Biochemist: Exposed strands offer backbone hydrogen bonds, but a partner must also suit their mix of greasy and charged side chains. How does a minibinder manage that on this MaoC-like domain-containing protein from grasses?

The target: QESPAGAGEAVRGGEGIDDGRPSGAAEGGRGAARAPAAVHGGCVAAYAGVSGDRTPVHLDNAFARGTGGFQRGRVVHGMLVASFFPALIASHVPGAVYVSQSLKFTAPVHVGDEVVAQVQALHIKATGARHVVKFATKCFTDDEETLAIDGEAMTFLPTLQLSAEAIE

The 86-residue starting binder: MRRRRFRLKILHVYNEEGPLFGQVALVDDDGDIYLFGPLDYPGEDLSPEERRRRLRRALEEAREFLRDEYGVDEEEIDRILSELRR

Backbone model:
């Protein structure tokens, strides 16, 4: 189950953080954000339709296990998993413009896996009326024991206000 | 060529809706802001001890950055990083 629509019986806990929705992310904003997500077969099929990427390793367990060499079966499109990063950034900074990214796919994500997408600001520079912000973008699977994506993204963020704690 | 000067801060970034993020920051004279280690993630309830551990890690990352990327000598690094300890 992927919860961009909260499809049906998505798990809905009391405070809601365990349903894959980033409800806790709205509170923090400390230069980093995390969101769990699950990628179910329906999400993969929809992504194949939208993107046109119907490669059998994503859709056919027998092909994935045989020719694909993935004993656990179908793998999720790497770019589908990576799509969580711009969504996570925009949820915290409405109006963010995702300019570029670099990604290294370091482990497979299988259909049905739960992942944690994580972004962390690394660098800010004012450029005219906007700020350019570089984020580290990482995705973990296997209860965060396995790094599946390691990358960076450059963004333009709209109006930001900067303040320092009492340091000096 | 000019020497870069850095100042250490804990920087909070806000929009109209409230705080977005806060991290250990090195701010240079050119307006670049470099950020290190998350101090917390949204929704975390950190003990004071864990927060201090993350701060120490972030400061070590900042030290490595100053040394490796800008060749700042250790005495100057120590001076920059001491600005946070008050």
């Amino acid at each position: 189950q992927e919860s961009p629509a909260g499809a049906g019986e998505a798990v809905r806990g009391g405070e809601g953080i365990d349903d894959g929705r980033p409800s806790g992310a709205a509170e923090g904003g400390r230069g980093a954000a995390r969101a769990p997500a699950a990628v179910h077969g329906g999400c993969v099929a929809a992504y194949a339709g939208v993107s046109g990427d119907r490669t059998p390793v994503h859709l056919d367990n027998a092909f994935a296990r045989g020719t694909g060499g993935f004993q656990r079966g179908r793998v999720v499109h790497g770019m589908l998993v990576a799509s969580f990063f711009p969504a996570l950034i925009a949820s915290h900074v409405p109006g963010a413009v995702y300019v570029s990214q670099s990604l290294k796919f370091t482990a497979p994500v299988h259909v049905g896996d739960e992942v944690v997408a994580q972004v962390q600001a690394l660098h800010i520079k004012a450029t005219g009326a906007r700020h350019v912000v570089k984020f580290a973008t990482k995705c973990f699977t296997d209860d965060e024991e396995t790094l599946a994506i390691d990358g960076e993204a450059m963004t333009f963020l709209p109006t930001l206000q900067l303040s320092a704690e009492a340091i000096e | 060529m000019r020497r870069r000067r850095f100042r250490l801060k804990i920087l909070h970034v806000y929009n109209e809706e409230g705080p977005l993020f806060g991290q250990v920051a090195l701010v240079d004279d050119d307006g670049d802001i470099y950020l290190f280690g998350p101090l917390d993630y949204p929704g975390e309830d950190l003990s004071p001890e864990e927060r201090r551990r993350r701060l120490r890690r972030a400061l070590e990352e900042a030290r490595e950055f100053l040394r490796d990327e800008y060749g700042v000598d250790e005495e100057e690094i120590d001076r920059i990083l001491s600005e946070l300890r008050r």

Structural biologist: Its first strand pairs with target Gln161 to Glu165, and its third with target Leu122 to Ile124. All structures and binding changes here are computed predictions, not laboratory measurements. Each step mutates the incumbent, the best design so far.

Biochemist: What about leucine in place of the binder's Tyr34?

Structural biologist: This third-strand tyrosine rests against target His123. The mutant ranks lower. It has no reliable placement, so I can only infer that a flat ring suits the histidine better.

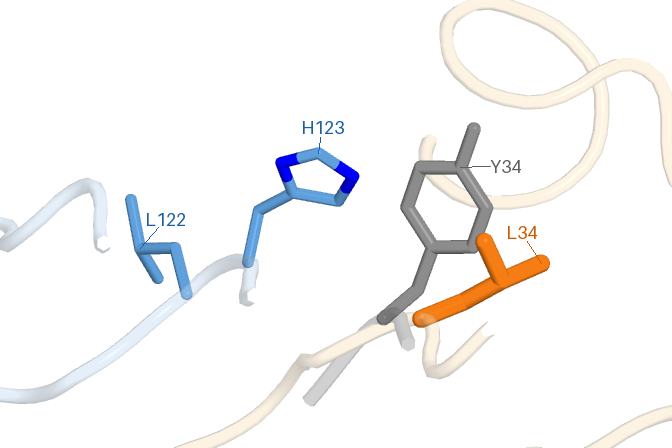
Leucine (orange) in place of Tyr34 (gray), overlaid on the earlier pose, with target Leu122 and His123 (blue). Throughout, dashed lines are the polar contacts of just the one model drawn; only those that persist from model to model count as bonds in the text.

Biochemist: And arginine in place of Glu16, with valine in place of Ile33?

Structural biologist: Loop residue Glu16 grazes target Gln161, while Ile33 meets target Ile124 through backbone bonding and packing. The ranking is essentially unchanged, so neither is kept. Arg16 finds no lasting partner, and binder Leu11 gains contact with target Leu162. Valine preserves both interactions, probably because it too is branched and hydrophobic.

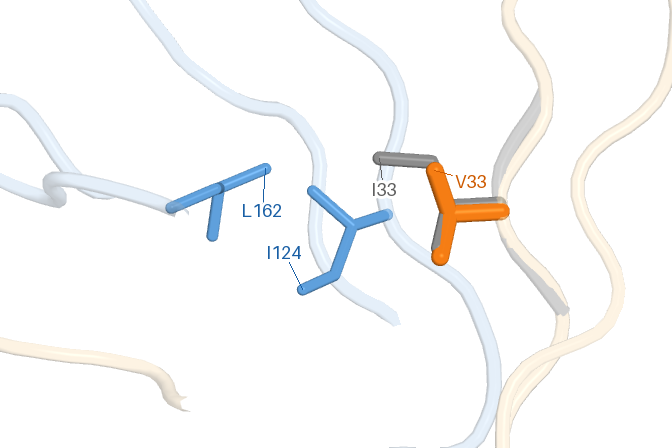
Valine in place of Ile33, with target Ile124 and Leu162.

Biochemist: Suppose arginine in place of Glu16 comes with arginine in place of Tyr41?

Structural biologist: Tyr41, on the fourth strand, touches target Ala32 and Arg34 and hydrogen-bonds to Gln118. The pair is predicted to strengthen binding and becomes the incumbent. Arg16 has no stable contact, and Arg41 lies against the similarly charged target Arg34, so the contacts don't explain the gain.

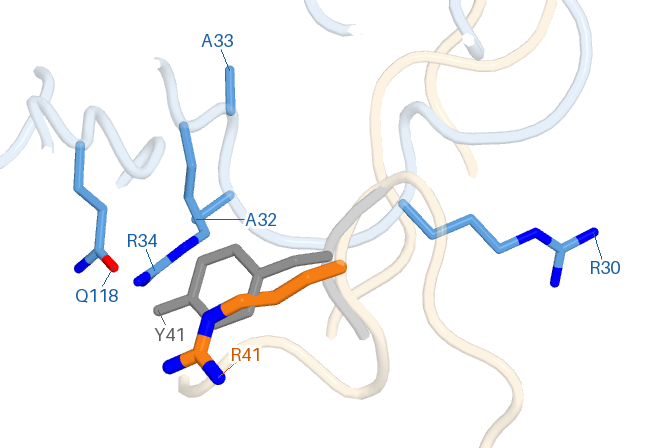
Arginine in place of Tyr41, with target Ala32, Arg34 and Gln118.

Biochemist: Tyrosine in place of His12, plus aspartate in place of Gly37?

Structural biologist: First-strand His12 pairs with the backbone of target Ser163 and hydrogen-bonds to Glu165; loop residue Gly37 brushes target Gln120. The calculation disfavors this step. Tyr12 keeps the pairing but loses the Glu165 hydrogen bond, a plausible cost, though Asp37, still just brushing Gln120, could also strain its loop.

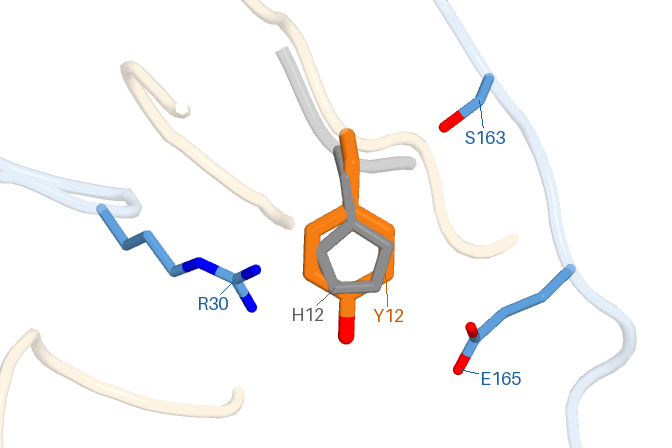
Tyrosine in place of His12, with target Ser163 and Glu165.

Biochemist: How does glutamine in place of Glu83 fare?

Structural biologist: Glu83, in the second helix, scarcely reaches target Ile167. The mutant ranks higher and is carried forward. The binder shifts, with Gln83 making no persistent contact. Removing a charge may help, but no direct interaction accounts for it.

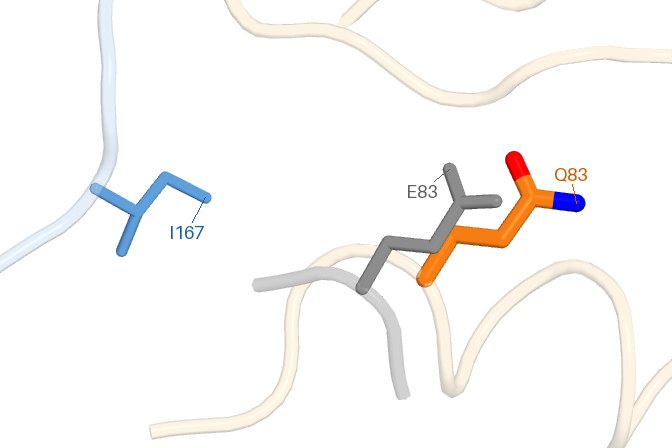
Glutamine in place of Glu83, with target Ile167.

Biochemist: Isoleucine in place of Tyr14, and tyrosine in place of Leu35?

Structural biologist: Tyr14 pairs with and leans on target Gln161. Leu35 pairs with target Leu122 and nestles against Ala121 and Ile124. This design is far less likely to bind, by the model, and has no dependable pose. Tyrosine may crowd that hydrophobic patch, but either mutation could be responsible.

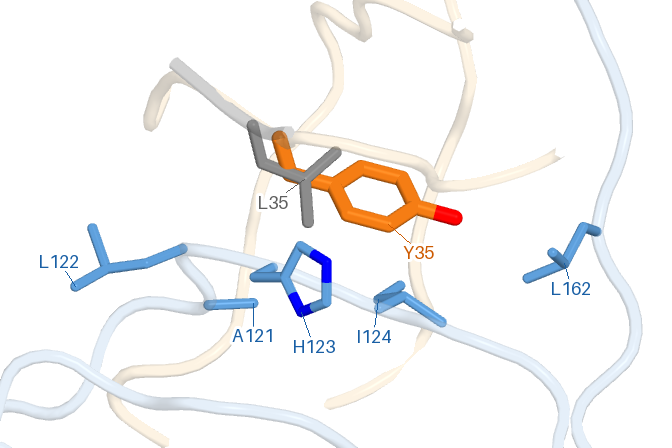
Tyrosine in place of Leu35, overlaid on the earlier pose, with target Ala121, Leu122 and Ile124.

Biochemist: What of glutamine in place of Pro19?

Structural biologist: This second-strand proline has no regular target partner. The mutation is predicted to weaken binding. Glutamine has none either, but the binder moves: its Arg41 meets target Arg30, and its Gln23 loses a hydrogen bond to target Ala121. Proline's rigidity may help position the strand.

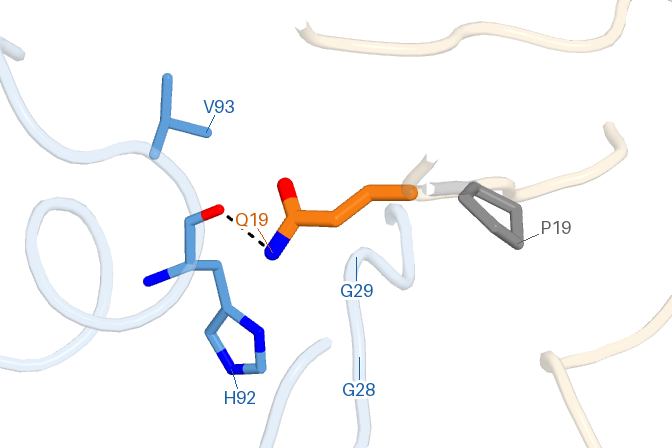
Glutamine in place of Pro19, with target His92 and Val93.

Biochemist: Phenylalanine in place of Leu20, with tryptophan in place of Asp32?

Structural biologist: Leu20 touches target Val93; third-strand Asp32 hydrogen-bonds to target His123 and forms a salt bridge with Lys125. The pair ranks far lower. In a shifted pose, Phe20 meets target His92, and Trp32 lies across His123 to Lys125. Packing probably cannot replace the lost polar bonds, though the two mutations aren't separated.

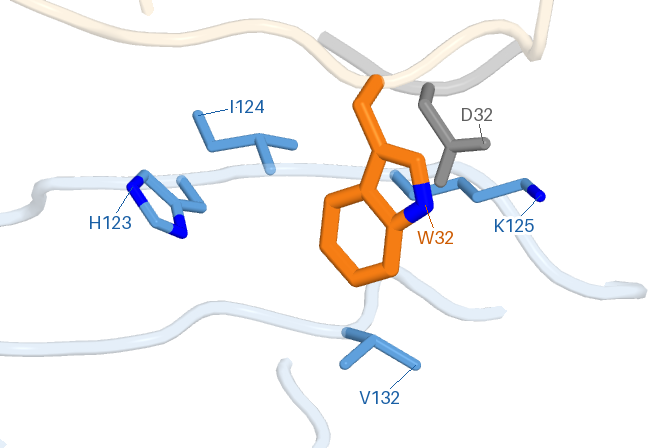
Tryptophan in place of Asp32, with target His123, Ile124 and Lys125.

Biochemist: And serine in place of Leu11?

Structural biologist: Leu11, in the first strand, only skims target Leu162 and Ser163. The mutant is predicted to bind much more weakly. No trustworthy pose emerges; perhaps leucine supports the strand's shape in a way small, polar serine cannot.

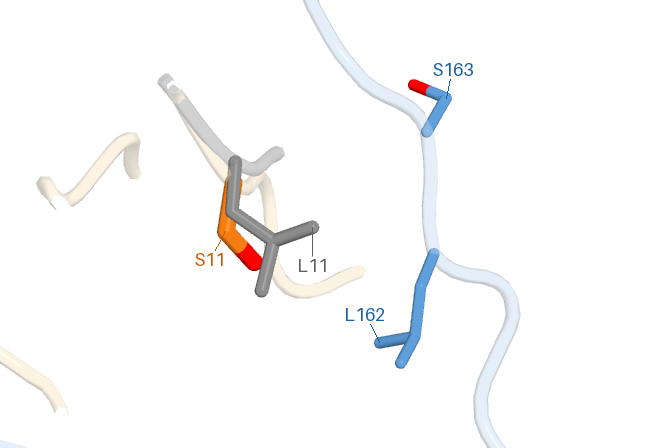
Serine in place of Leu11, overlaid on the earlier pose, with target Leu162 and Ser163.

Biochemist: Asparagine in place of Arg51?

Structural biologist: Arg51 reaches from the first helix to form a salt bridge with target Glu165. The calculation strongly disfavors the mutation. The contact disappears and the pose changes, presumably because short, neutral asparagine cannot supply that bridge.

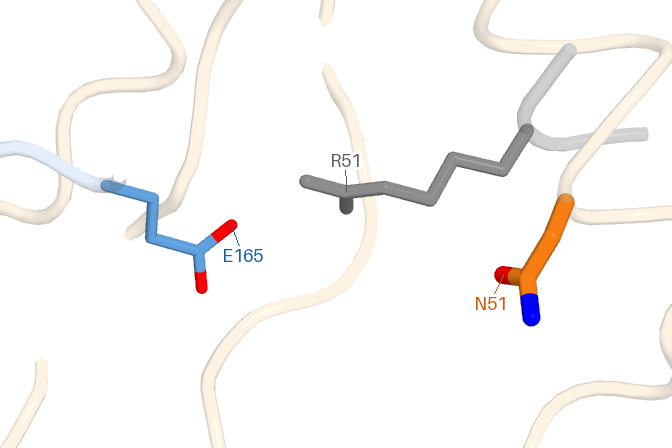
Asparagine in place of Arg51, with target Glu165.

Biochemist: What happens with phenylalanine in place of Leu11 and glutamate in place of Asp32?

Structural biologist: Leu11 lightly contacts target Leu162 and Ser163, while Asp32 holds target His123 and Lys125. This step ranks far lower, with no reliable placement. Hydrophobicity and charge are conserved, so side-chain size may matter at one or both positions.

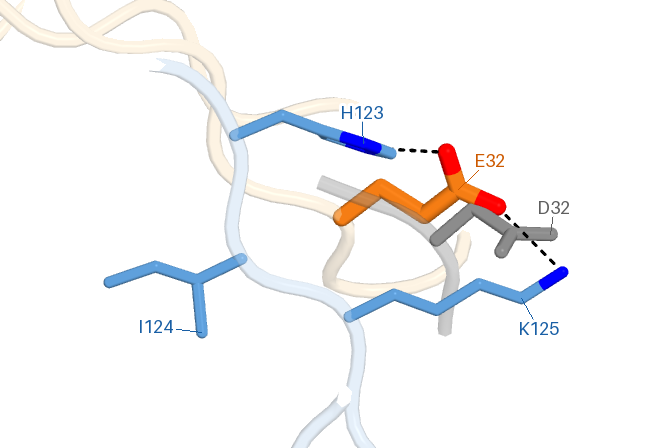
Glutamate in place of Asp32, with target His123 and Lys125.

Biochemist: Threonine in place of Val13, alongside histidine in place of Phe21?

Structural biologist: Val13 sits against target Leu160 and Leu162, and second-strand Phe21 against target Ala121. Binding is predicted to be far weaker. The first strand loses its pairing with target Ser163 and Glu165; Thr13 now hydrogen-bonds to target Glu15, and His21 to target Gly31. Making hydrophobic contacts more polar may dislodge the binder.

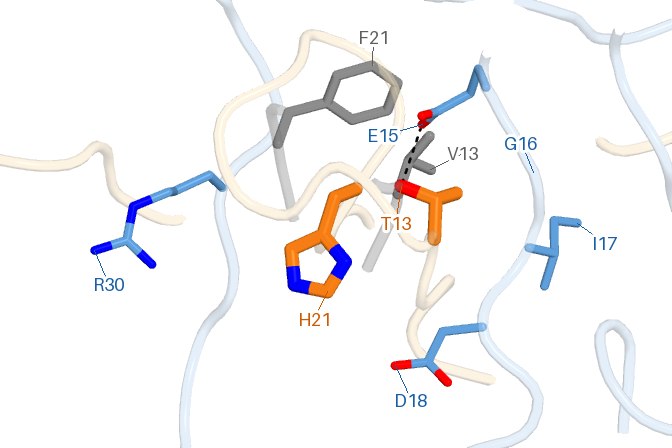
Threonine in place of Val13 and histidine in place of Phe21, the old binder overlaid on the new pose, with target Glu15 and Ile17.

Biochemist: Arginine in place of Gly18, and alanine in place of Pro42?

Structural biologist: Neither second-strand Gly18 nor loop residue Pro42 consistently touches the target. The mutant is predicted to bind more tightly and becomes the incumbent. Arg18 has no settled partner, and Ala42 grazes target Arg30 to Ala32. Elsewhere, binder Asn15 meets target Val93, and both Asn15 and the backbone of Arg16 hydrogen-bond to target Thr159. The benefit may be indirect, through longer strand pairing.

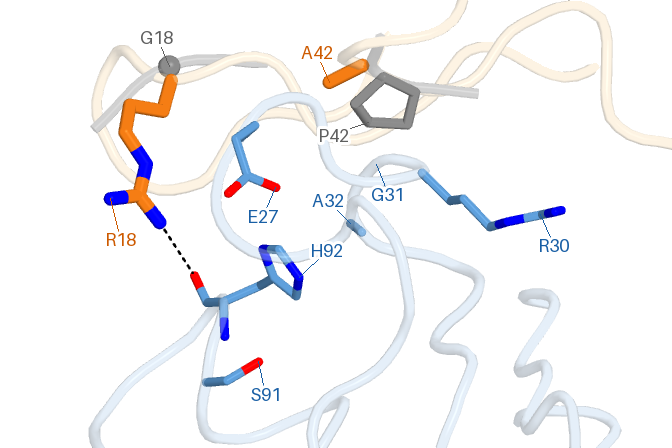
Alanine in place of Pro42 and arginine in place of Gly18, with target Arg30, Gly31, Ala32 and His92.

Biochemist: How about proline in place of Leu11?

Structural biologist: Leu11 now rests on target Ala164. The mutant is much less likely to bind, by the model. Pro11 loses that contact, the binder shifts, and its Asn15 releases target Val93 and Thr159. As with serine, the strand probably loses support, and proline also lacks a backbone NH.

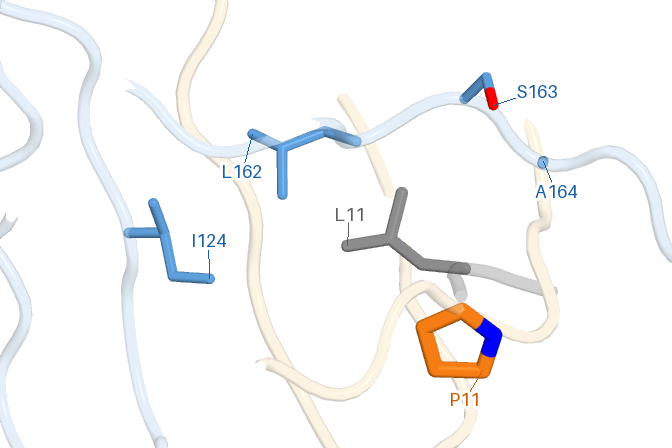
Proline in place of Leu11, with target Leu162, Ser163 and Ala164.

Biochemist: Phenylalanine in place of Leu35, with tyrosine in place of Pro38?

Structural biologist: Leu35 covers target Ala121, Leu122 and Ile124; loop residue Pro38 just reaches target Gln120. The pair ranks lower. Phe35 keeps the same partners and Tyr38 only brushes target Ala33 and Gln120, so the contacts offer no clear explanation.

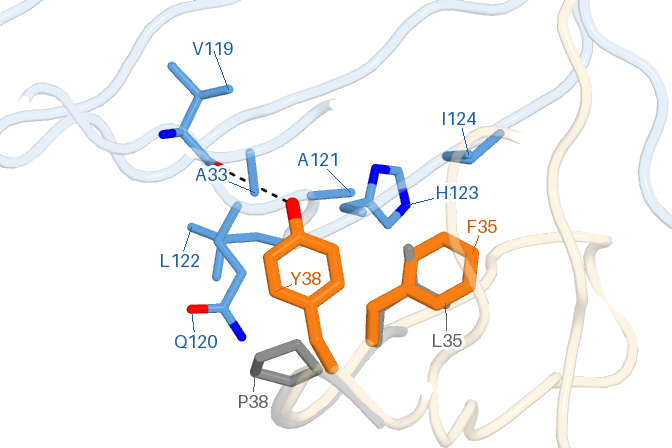
Phenylalanine in place of Leu35 and tyrosine in place of Pro38, with target Ala33 and Gln120 to Ile124.

Biochemist: Leucine in place of His12, and isoleucine in place of Phe21?

Structural biologist: His12 bonds to target Ser163 and Glu165, and Phe21 touches target Ala121. The calculation heavily disfavors this step. In the altered pose, Leu12 retains only backbone pairing, Ile21 loses contact, and binder Asn15 leaves target His92, Val93 and Thr159. Losing the Glu165 bond, the ring's packing or both may be responsible.

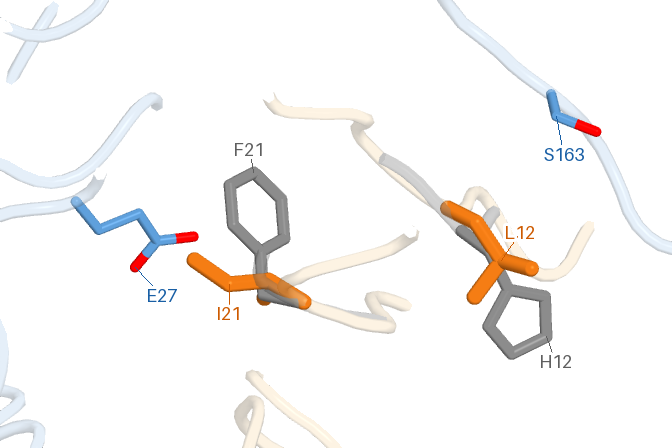
Leucine in place of His12 and isoleucine in place of Phe21, the old binder overlaid on the new pose, with target Glu27 and Ser163.

Biochemist: And asparagine in place of His12, again with isoleucine in place of Phe21?

Structural biologist: The same contacts with target Ser163, Glu165 and Ala121 are involved. This pair is predicted to weaken binding greatly. Asn12 keeps both hydrogen bonds, yet the pose shifts, Ile21 is disengaged and binder Asn15 loses target Val93 and Thr159. That casts suspicion on Ile21, although histidine's packing against Glu165 is also gone.

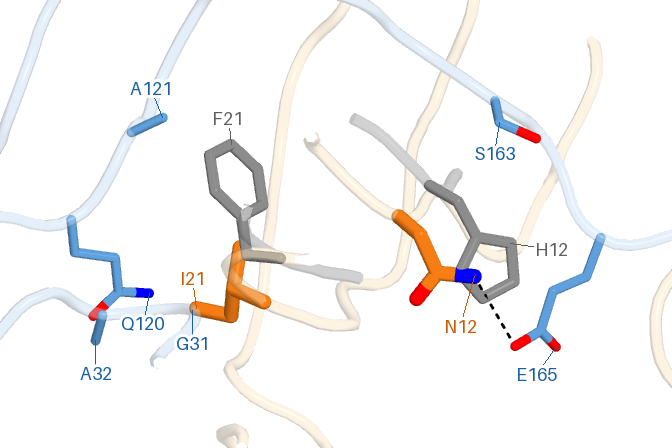
Asparagine in place of His12 and isoleucine in place of Phe21, with target Ala121, Ser163 and Glu165.

Biochemist: Which design comes out best?

Structural biologist: The incumbent carrying Arg16, Arg18, Arg41, Ala42 and Gln83 ranks far higher than the start, with a confidently predicted interface.

Its sequence: MRRRRFRLKILHVYNRERPLFGQVALVDDDGDIYLFGPLDRAGEDLSPEERRRRLRRALEEAREFLRDEYGVDEEEIDRILSQLRR

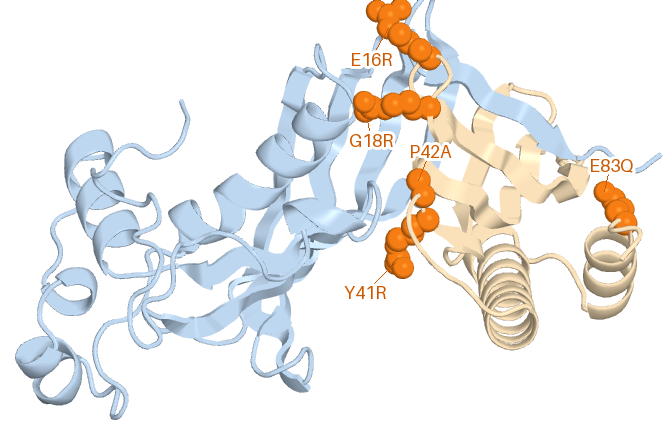
The final complex, with the target pale blue, the binder pale orange and the mutated side chains as orange spheres.

Biochemist: So what does this target want?

Structural biologist: The predictions favor backbone pairing along two target stretches. Along target Thr159 to Glu165, the binder pairs through Ile10, His12, Tyr14 and Arg16. Favored side chains include leucine at 11, hydrophobic Val13 against the target's leucines, and hydrogen-bonding Asn15, with His12 and positive Arg51 meeting target Glu165.

Along target Ala121 to Lys125, they favor aromatic rings at binder positions 21 and 34, a short acid at 32, isoleucine or valine at 33, and leucine at 35, though several of these preferences rest on paired mutations. They argue against enlarging residues 32 or 35, replacing Leu11 or Pro19, or losing the salt bridges. The predicted gains come from mutations at the margins that leave this core intact.